Client: What is the target, and where is the site?

Consultant: It is the serine hydrolase FSH from saccharomyceta, possibly just one domain of it. The site is mostly loops, including a proline-rich stretch and the C-terminal tail, plus a helix end and a little strand.

Client: The target sequence is MAPLRFLCLHGLGSNADIFKSQLGPLITELERDNSAEFIFVDGPVAQPAGPGIAGVYDGPYLGYFRCDQLPPAHDSIAAAFHLIDGIVEDEGPFDGVLGFSHGATLATAFLLHHTATRPHDPPWGPFRCAVFIAGLAPFEESGRRIRAVERGAVFKLPSVHVAGQEDEVFEESLNLYRLCERDGAALVVHEKGHLVPRERVDLMAVARAIRGLESKIVMI

The starting design, a 91-residue minibinder, is LSEAFKRALEKAREAFKKALKEGDEEEIAKANLRFLQLSLLARVFEIDDLDELEDAFEDFAEEFGLDPDDEDVKKLFEATKRYARLWAKRR

Folding the sequences together gives this model.
């Protein structure tokens, strides 16, 4: 059985190498049984180091789109969409997208954009599942993130959501979880903050949830 | 085909039937497009040789009564071809 291929999108003020390091234990666990493989891409925008990055990881420190206003400037986020389109063409196909924080905002924004602009493409677009770690919904024109209480479930693809109880964005991650169809969504809650979990019990719960995506994917 | 895909196709078929009975013109068009998308993907997924895609599209159009000059049909075939080429790289 071929592994699930994920395109991985890092947090703000991070980079591909940093994110690969942060995911290291999870990558090791999922590669051990050939469950998943992970492809990383740098954001094109220079940023200050993100929370927990400065002093721990060397630069460069990057983002996918400029975050100097809310909602992000249209040209900046459109360029990020073109980056994803190019990677799918050059390095795809992917089974899923995996986003951390800022990267989850990009992933979810891309999913909405793709559905709106390409109705003749498969209904899942280029990604048939998603993993959101400290996940964040995309912004609407007001600069507010879209709300599940207003929209219900707008993301139909199977998903895994990882949320930290001590994370300042915990409630926003639950909002994204609720924006995804319940039957296909799995939630893993850990006791820590805005990070990729490394404790074995949390790591194994996340790995189990990701393995569970294979049976939920609509194609292949 | 996966069981998830089979369920999605059946759900799309039922949604199209419901739209024909109860929906307005826009709802019918959306449900039809979704059903056509999944029906075409099911067919294309079984093709090993991409040179046969155009014949498969012609057969599909004839079977489903589609006008190959219709813009939505053309867009459907082009989108499906792009995804078939992309997924062929996996093989």
């Amino acid at each position: 059985m071929a592994p699930l291929r994920f395109l991985c999108l890092h947090g703000l003020g991070s980079n591909a190498d940093i994110f690969k390091s942060q995911l290291g234990p999870l990558i090791t666990e999922l590669e051990r049984d050939n469950s998943a493989e992970f492809i990383f891409v740098d954001g094109p925008v220079a940023q200050p180091a993100g929370p927990g990055i400065a002093g721990v990881y060397d630069g460069p420190y990057l983002g996918y789109f400029r975050c100097d206003q809310l909602p992000p400037a249209h040209d900046s986020i459109a360029a990020a969409f073109h980056l994803i389109d190019g990677i799918v063409e050059d390095e795809g196909p992917f089974d899923g997208v995996l986003g951390f924080s800022h990267g989850a905002t990009l992933a979810t924004a891309f999913l909405l954009h793709h559905t709106a602009t390409r109705p003749h493409d498969p209904p899942w677009g280029p990604f048939r599942c998603a993993v959101f770690i400290a996940g964040l919904a995309p912004f609407e024109e007001s600069g507010r993130r879209i709300r599940a209480v207003e929209r219900g479930a707008v993301f139909k693809l199977p998903s895994v959501h990882v949320a930290g109880q001590e994370d300042e964005v915990f409630e926003e991650s639950l909002n994204l979880y609720r924006l995804c169809e319940r039957d296909g969504a799995a939630l893993v809650v850990h006791e820590k903050g805005h990070l990729v979990p490394r404790e074995r019990v949390d790591l194994m719960a996340v790995a189990r949830a990701i393995r569970g995506l294979e049976s939920k994917i609509v194609m292949i | 085909l996966s069981e998830a895909f089979k369920r999605a196709l059946e759900k799309a078929r039922e949604a199209f039937k419901k739209a024909l009975k109860e929906g307005d013109e826009e709802e019918i068009a959306k449900a039809n497009l979704r059903f056509l998308q999944l029906s075409l993907l099911a067919r294309v997924f079984e093709i090993d040789d991409l040179d046969e895609l155009e014949d498969a599209f012609e057969d599909f159009a004839e079977e489903f009564g589609l006008d190959p000059d219709d813009e939505d049909v053309k867009k459907l075939f082009e989108a499906t071809k792009r995804y078939a080429r992309l997924w062929a790289k996996r093989r």

Consultant: Every structure and binding verdict here comes from computation, not experiment. Each step is compared with the incumbent, the best design so far.

Client: The first mutation is K89R, in binder helix 4, where the lysine hydrogen-bonds to the backbone of target E89. In which direction does it push predicted binding?

Consultant: Upward, so this variant becomes the incumbent. The arginine keeps that bond, adds one to the backbone of target G92 and packs on P93. Its broad guanidinium group probably bridges backbone oxygens better than lysine's single amine.

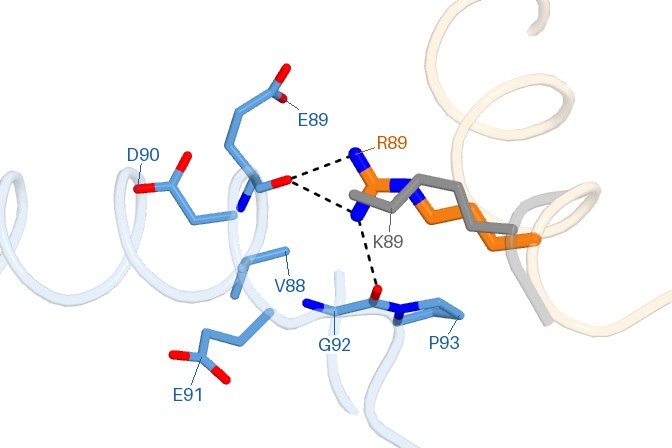
K89R beside target E89, G92 and P93, with the old side chain gray, the new one orange and target residues blue. In every panel, a dashed line is a polar contact in that particular model; the description keeps to bonds found in a majority of the models.

Client: Binder A79, in helix 4, rests on target H120 and D121. In what direction, if any, would A79S move binding?

Consultant: The prediction stays put, and so does the incumbent. Serine hydrogen-bonds to D121 and the H120 backbone, but those bonds may only repay the cost of taking its hydroxyl out of water.

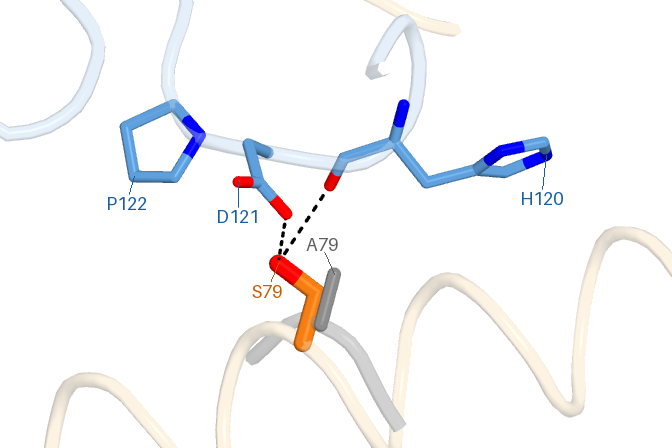
A79S with target H120, D121 and P122.

Client: Binder K75, in the same helix, lies against target H120. Rank K75E against the incumbent: which is predicted to bind more strongly?

Consultant: Neither; they look equivalent, and K75 stays. Glutamate also lies against H120, suggesting that the contact depends little on charge.

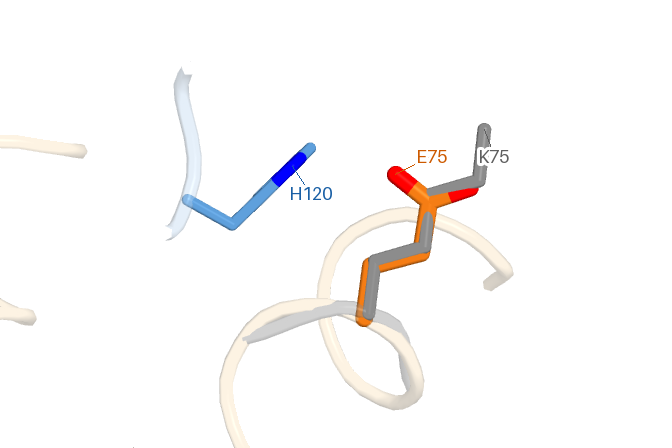
K75E next to target H120.

Client: Binder Y83, also in helix 4, packs on target P122. Does Y83E make this a better binder?

Consultant: No, it is predicted to be a much worse one, with no reliable placement on the target. Aromatic rings stack well on proline. Glutamate likely loses that fit while bringing a negative charge near target D121.

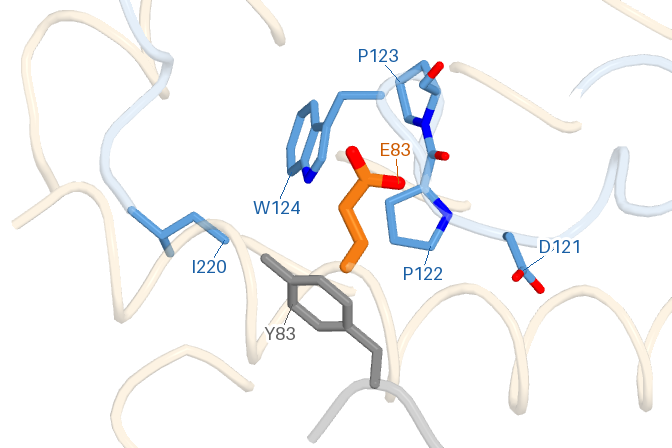
Y83E overlaid on the incumbent's pose, near target D121, P122 and W124.

Client: Take Q37I+Y83H. Binder Q37, in helix 2, hydrogen-bonds to the backbone of target P119 and D121, and Y83 sits on P122. Does the variant lose or gain affinity?

Consultant: It gains predicted affinity and becomes the incumbent. I37 packs on target H120 and D121, while H83 touches P122 and I220. Elsewhere, binder L1 meets target I220, and binder D72 loses its hydrogen bond to H120. Snug packing may outweigh the lost bonds, but neither mutation can be credited separately.

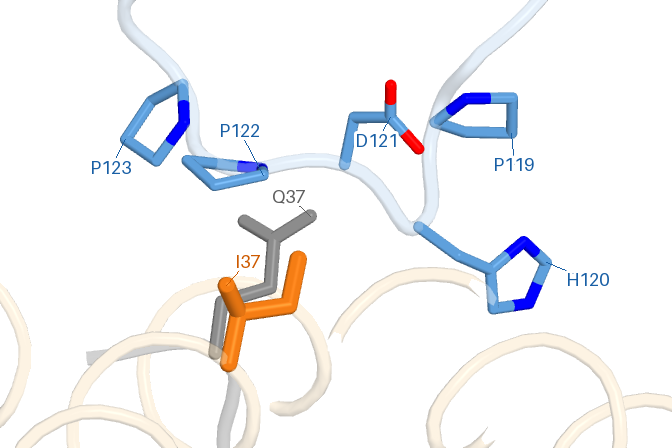
Q37I against the target loop from P119 to P123.

Client: With binder H83 on target P122 and I220, in which direction does H83L push binding?

Consultant: Sharply downward in the prediction, which finds no convincing complex. H83 stays. Since tyrosine and histidine are accommodated while glutamate and leucine are not, I infer that a flat ring matters more than hydrophobicity alone.

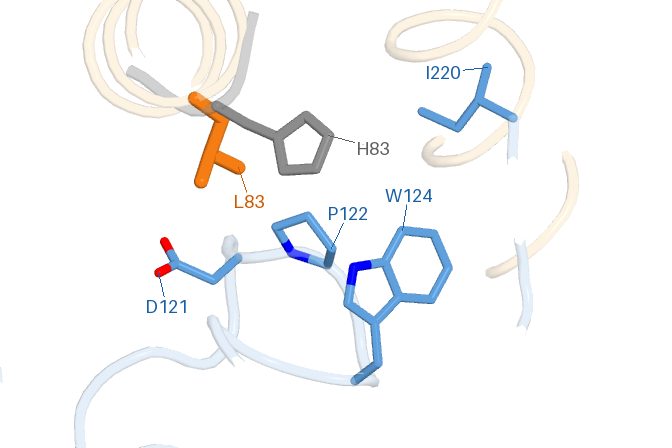
H83L overlaid on the incumbent's pose, near target P122, W124 and I220.

Client: Binder F5, in helix 1, contacts target W124, V218, M219 and I220. Binder L86, in helix 4, covers target G92 and P93. Which way, if any, would F5L+L86E move binding?

Consultant: Far downward, with no dependable pose predicted, so the pair is dropped. Leucine may underfill the hydrophobic patch, or glutamate may sit poorly where leucine fits. Either could be responsible.

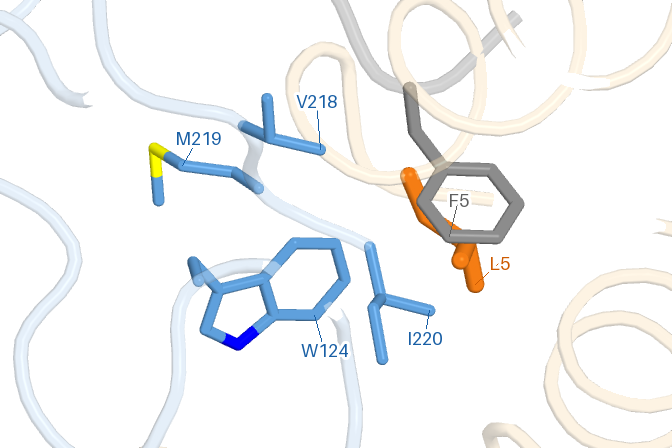
F5L overlaid on the incumbent's pose, with target W124, V218, M219 and I220.

Client: Binder A79 touches target H120 and D121, and L86 touches G92 and P93. How does A79Q+L86W rank against the incumbent?

Consultant: The incumbent is predicted to bind far more strongly; the variant has no settled position. Both mutations add bulk at close contacts, so crowding is plausible at either.

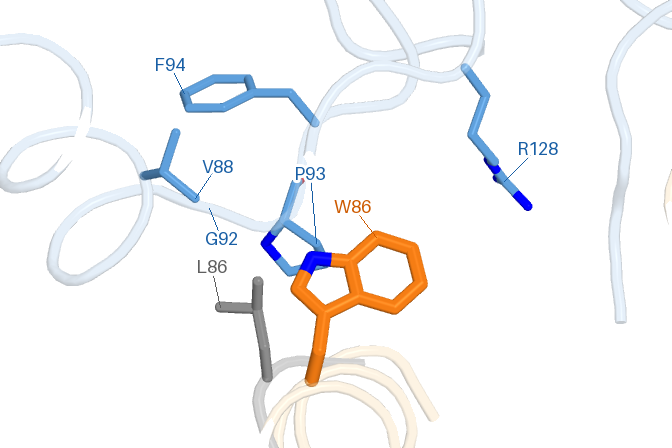
L86W overlaid on the incumbent's pose, near target G92, P93 and F94.

Client: Does L86F alone, at that same contact with target G92 and P93, make a better binder?

Consultant: No, a far worse one by prediction, again without a trustworthy pose. L86 stays. This mutation stands alone, and phenylalanine is still hydrophobic, so leucine's size and shape seem to matter. That would also fit the glutamate and tryptophan variants.

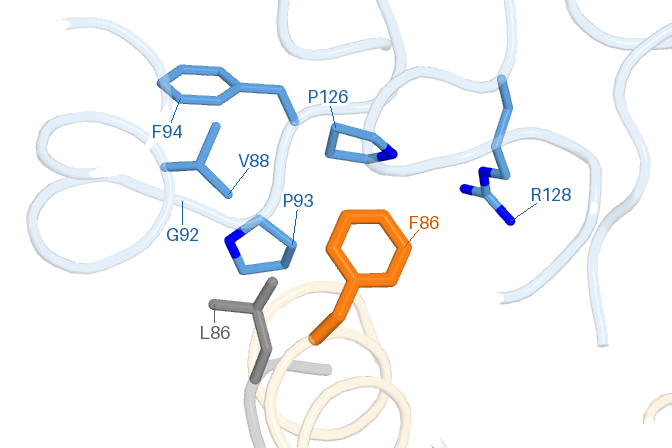
L86F overlaid on the incumbent's pose, near target G92, P93 and R128.

Client: Binder A8, in helix 1, only grazes target V218. Does A8M lose or gain affinity?

Consultant: It gains in the prediction and becomes the incumbent. Methionine packs on both W124 and V218 of the target. Its flexible, nonpolar chain probably fills space that alanine leaves empty.

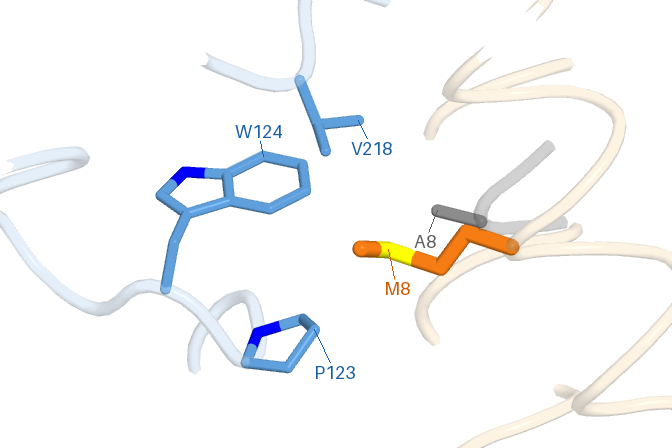
A8M with target P123, W124 and V218.

Client: Binder M8 now meets target W124 and V218, while binder W87, in helix 4, lies on target P93, F94 and R128. In which direction does M8F+W87R push binding?

Consultant: Steeply downward; no credible complex is predicted, and the incumbent holds. Arginine would replace a broad ring with a positive charge near target R128, and phenylalanine may be too rigid for methionine's space. The two effects cannot be separated.

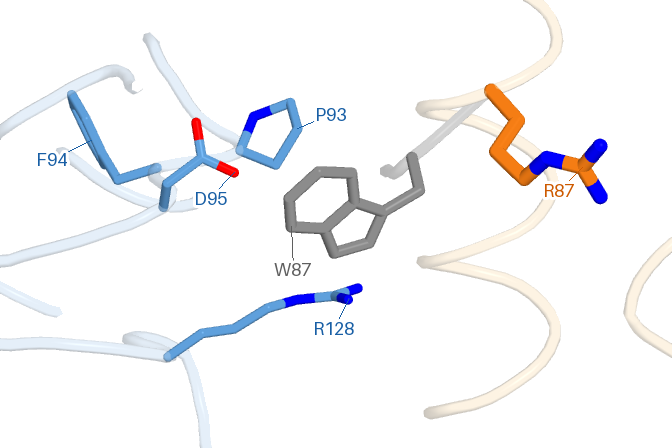
W87R overlaid on the incumbent's pose, with target P93, F94, D95 and R128.

Client: Binder N32, in helix 2, has no lasting contact with the target. In what direction, if any, would N32K move binding?

Consultant: Far downward, with the predicted placement becoming unreliable, so N32 stays. The contacts do not explain this. An effect on the binder's own fold is only a guess.

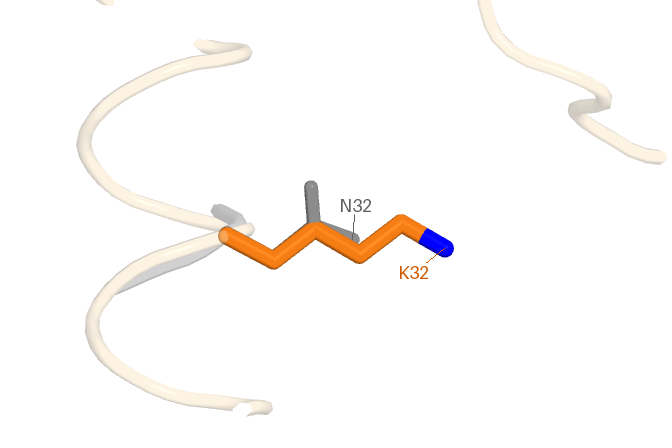
N32K overlaid on the incumbent's pose, with no target residue close enough to draw.

Client: Binder R7, in helix 1, also lacks a consistent target contact. Which is predicted to bind more strongly, R7E or the incumbent?

Consultant: They look equivalent, and R7 stays. Glutamate makes no regular contact either, which probably explains the tolerance. Binder R90 loses its hydrogen bond to the target P3 backbone at no evident cost.

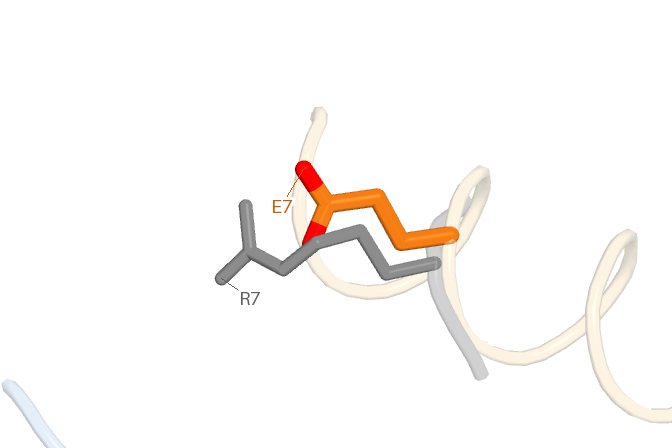
R7E, with no target residue near enough to show.

Client: Binder F16, in helix 1, has no stable contact with the target. Does F16Y make a better binder?

Consultant: No, it is predicted to be no different, so F16 stays. Tyrosine keeps the ring and likewise stays off the target. Elsewhere, binder W87 picks up target D95 and binder A4 loses target V218, with no apparent net effect.

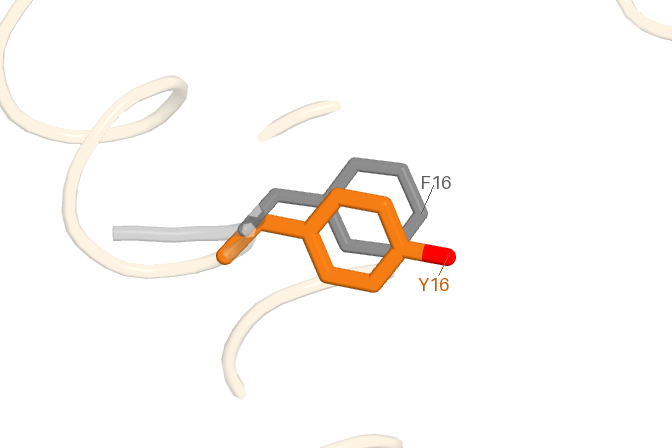
F16Y, with no target residue within drawing range.

Client: Binder R34, in helix 2, packs on target P123, and binder H83 on P122. Does R34L+H83W lose or gain affinity?

Consultant: It loses a great deal of predicted affinity, and its pose is uncertain. Tryptophan may be too large a ring for position 83, or leucine may fail to replace arginine's long reach. The pair is dropped without showing which.

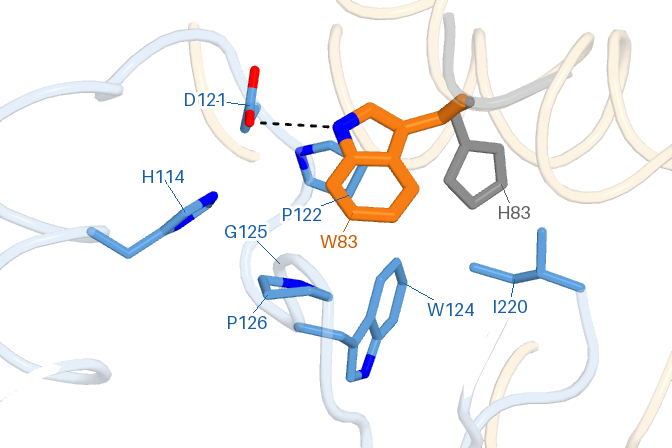
H83W overlaid on the incumbent's pose, near target D121, P122, W124 and I220.

Client: Which design is best overall?

Consultant: The one carrying A8M+Q37I+Y83H+K89R. It is predicted to bind far better than the start, with a confidently modelled interface.

Its sequence is LSEAFKRMLEKAREAFKKALKEGDEEEIAKANLRFLILSLLARVFEIDDLDELEDAFEDFAEEFGLDPDDEDVKKLFEATKRHARLWARRR

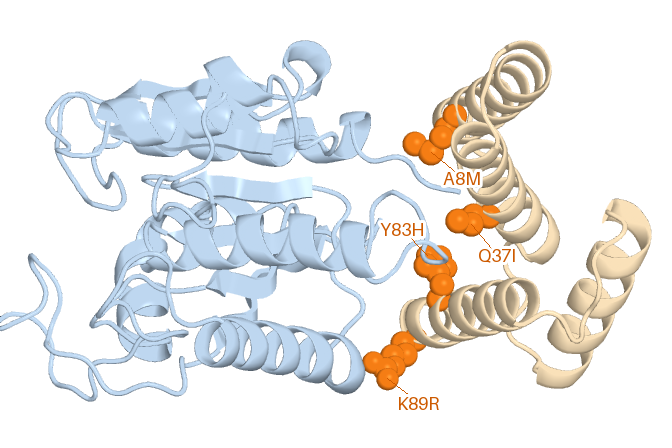
The final complex, with the target pale blue, the binder pale orange and side chains that differ from the start as orange spheres.

Client: What does this target want from a binder?

Consultant: The predictions favor close packing on three patches. On the target loop from P119 to P123, they favor a modest ring at binder 83, with histidine arriving together with isoleucine at 37. Alanine or serine suits binder 79, and binder R82 forms a salt bridge with target D121.

On target W124, V218 and I220, they favor nonpolar coverage: binder F5, L41 and F45 contribute, and methionine improves on alanine at 8. Around target G92 and P93, they favor leucine at binder 86 and arginine at 89, alongside binder W87 and the salt bridge from binder R90 to target D95.

They argue against glutamate or leucine at binder 83, phenylalanine at 86 and, for unclear reasons, lysine at 32. The losses involving binder F5, R34 and W87, or extra bulk at 8, 79 and 83, come from paired mutations and are weaker warnings. The substitutions tried at binder 7, 16 and 75 leave predicted binding about where it is.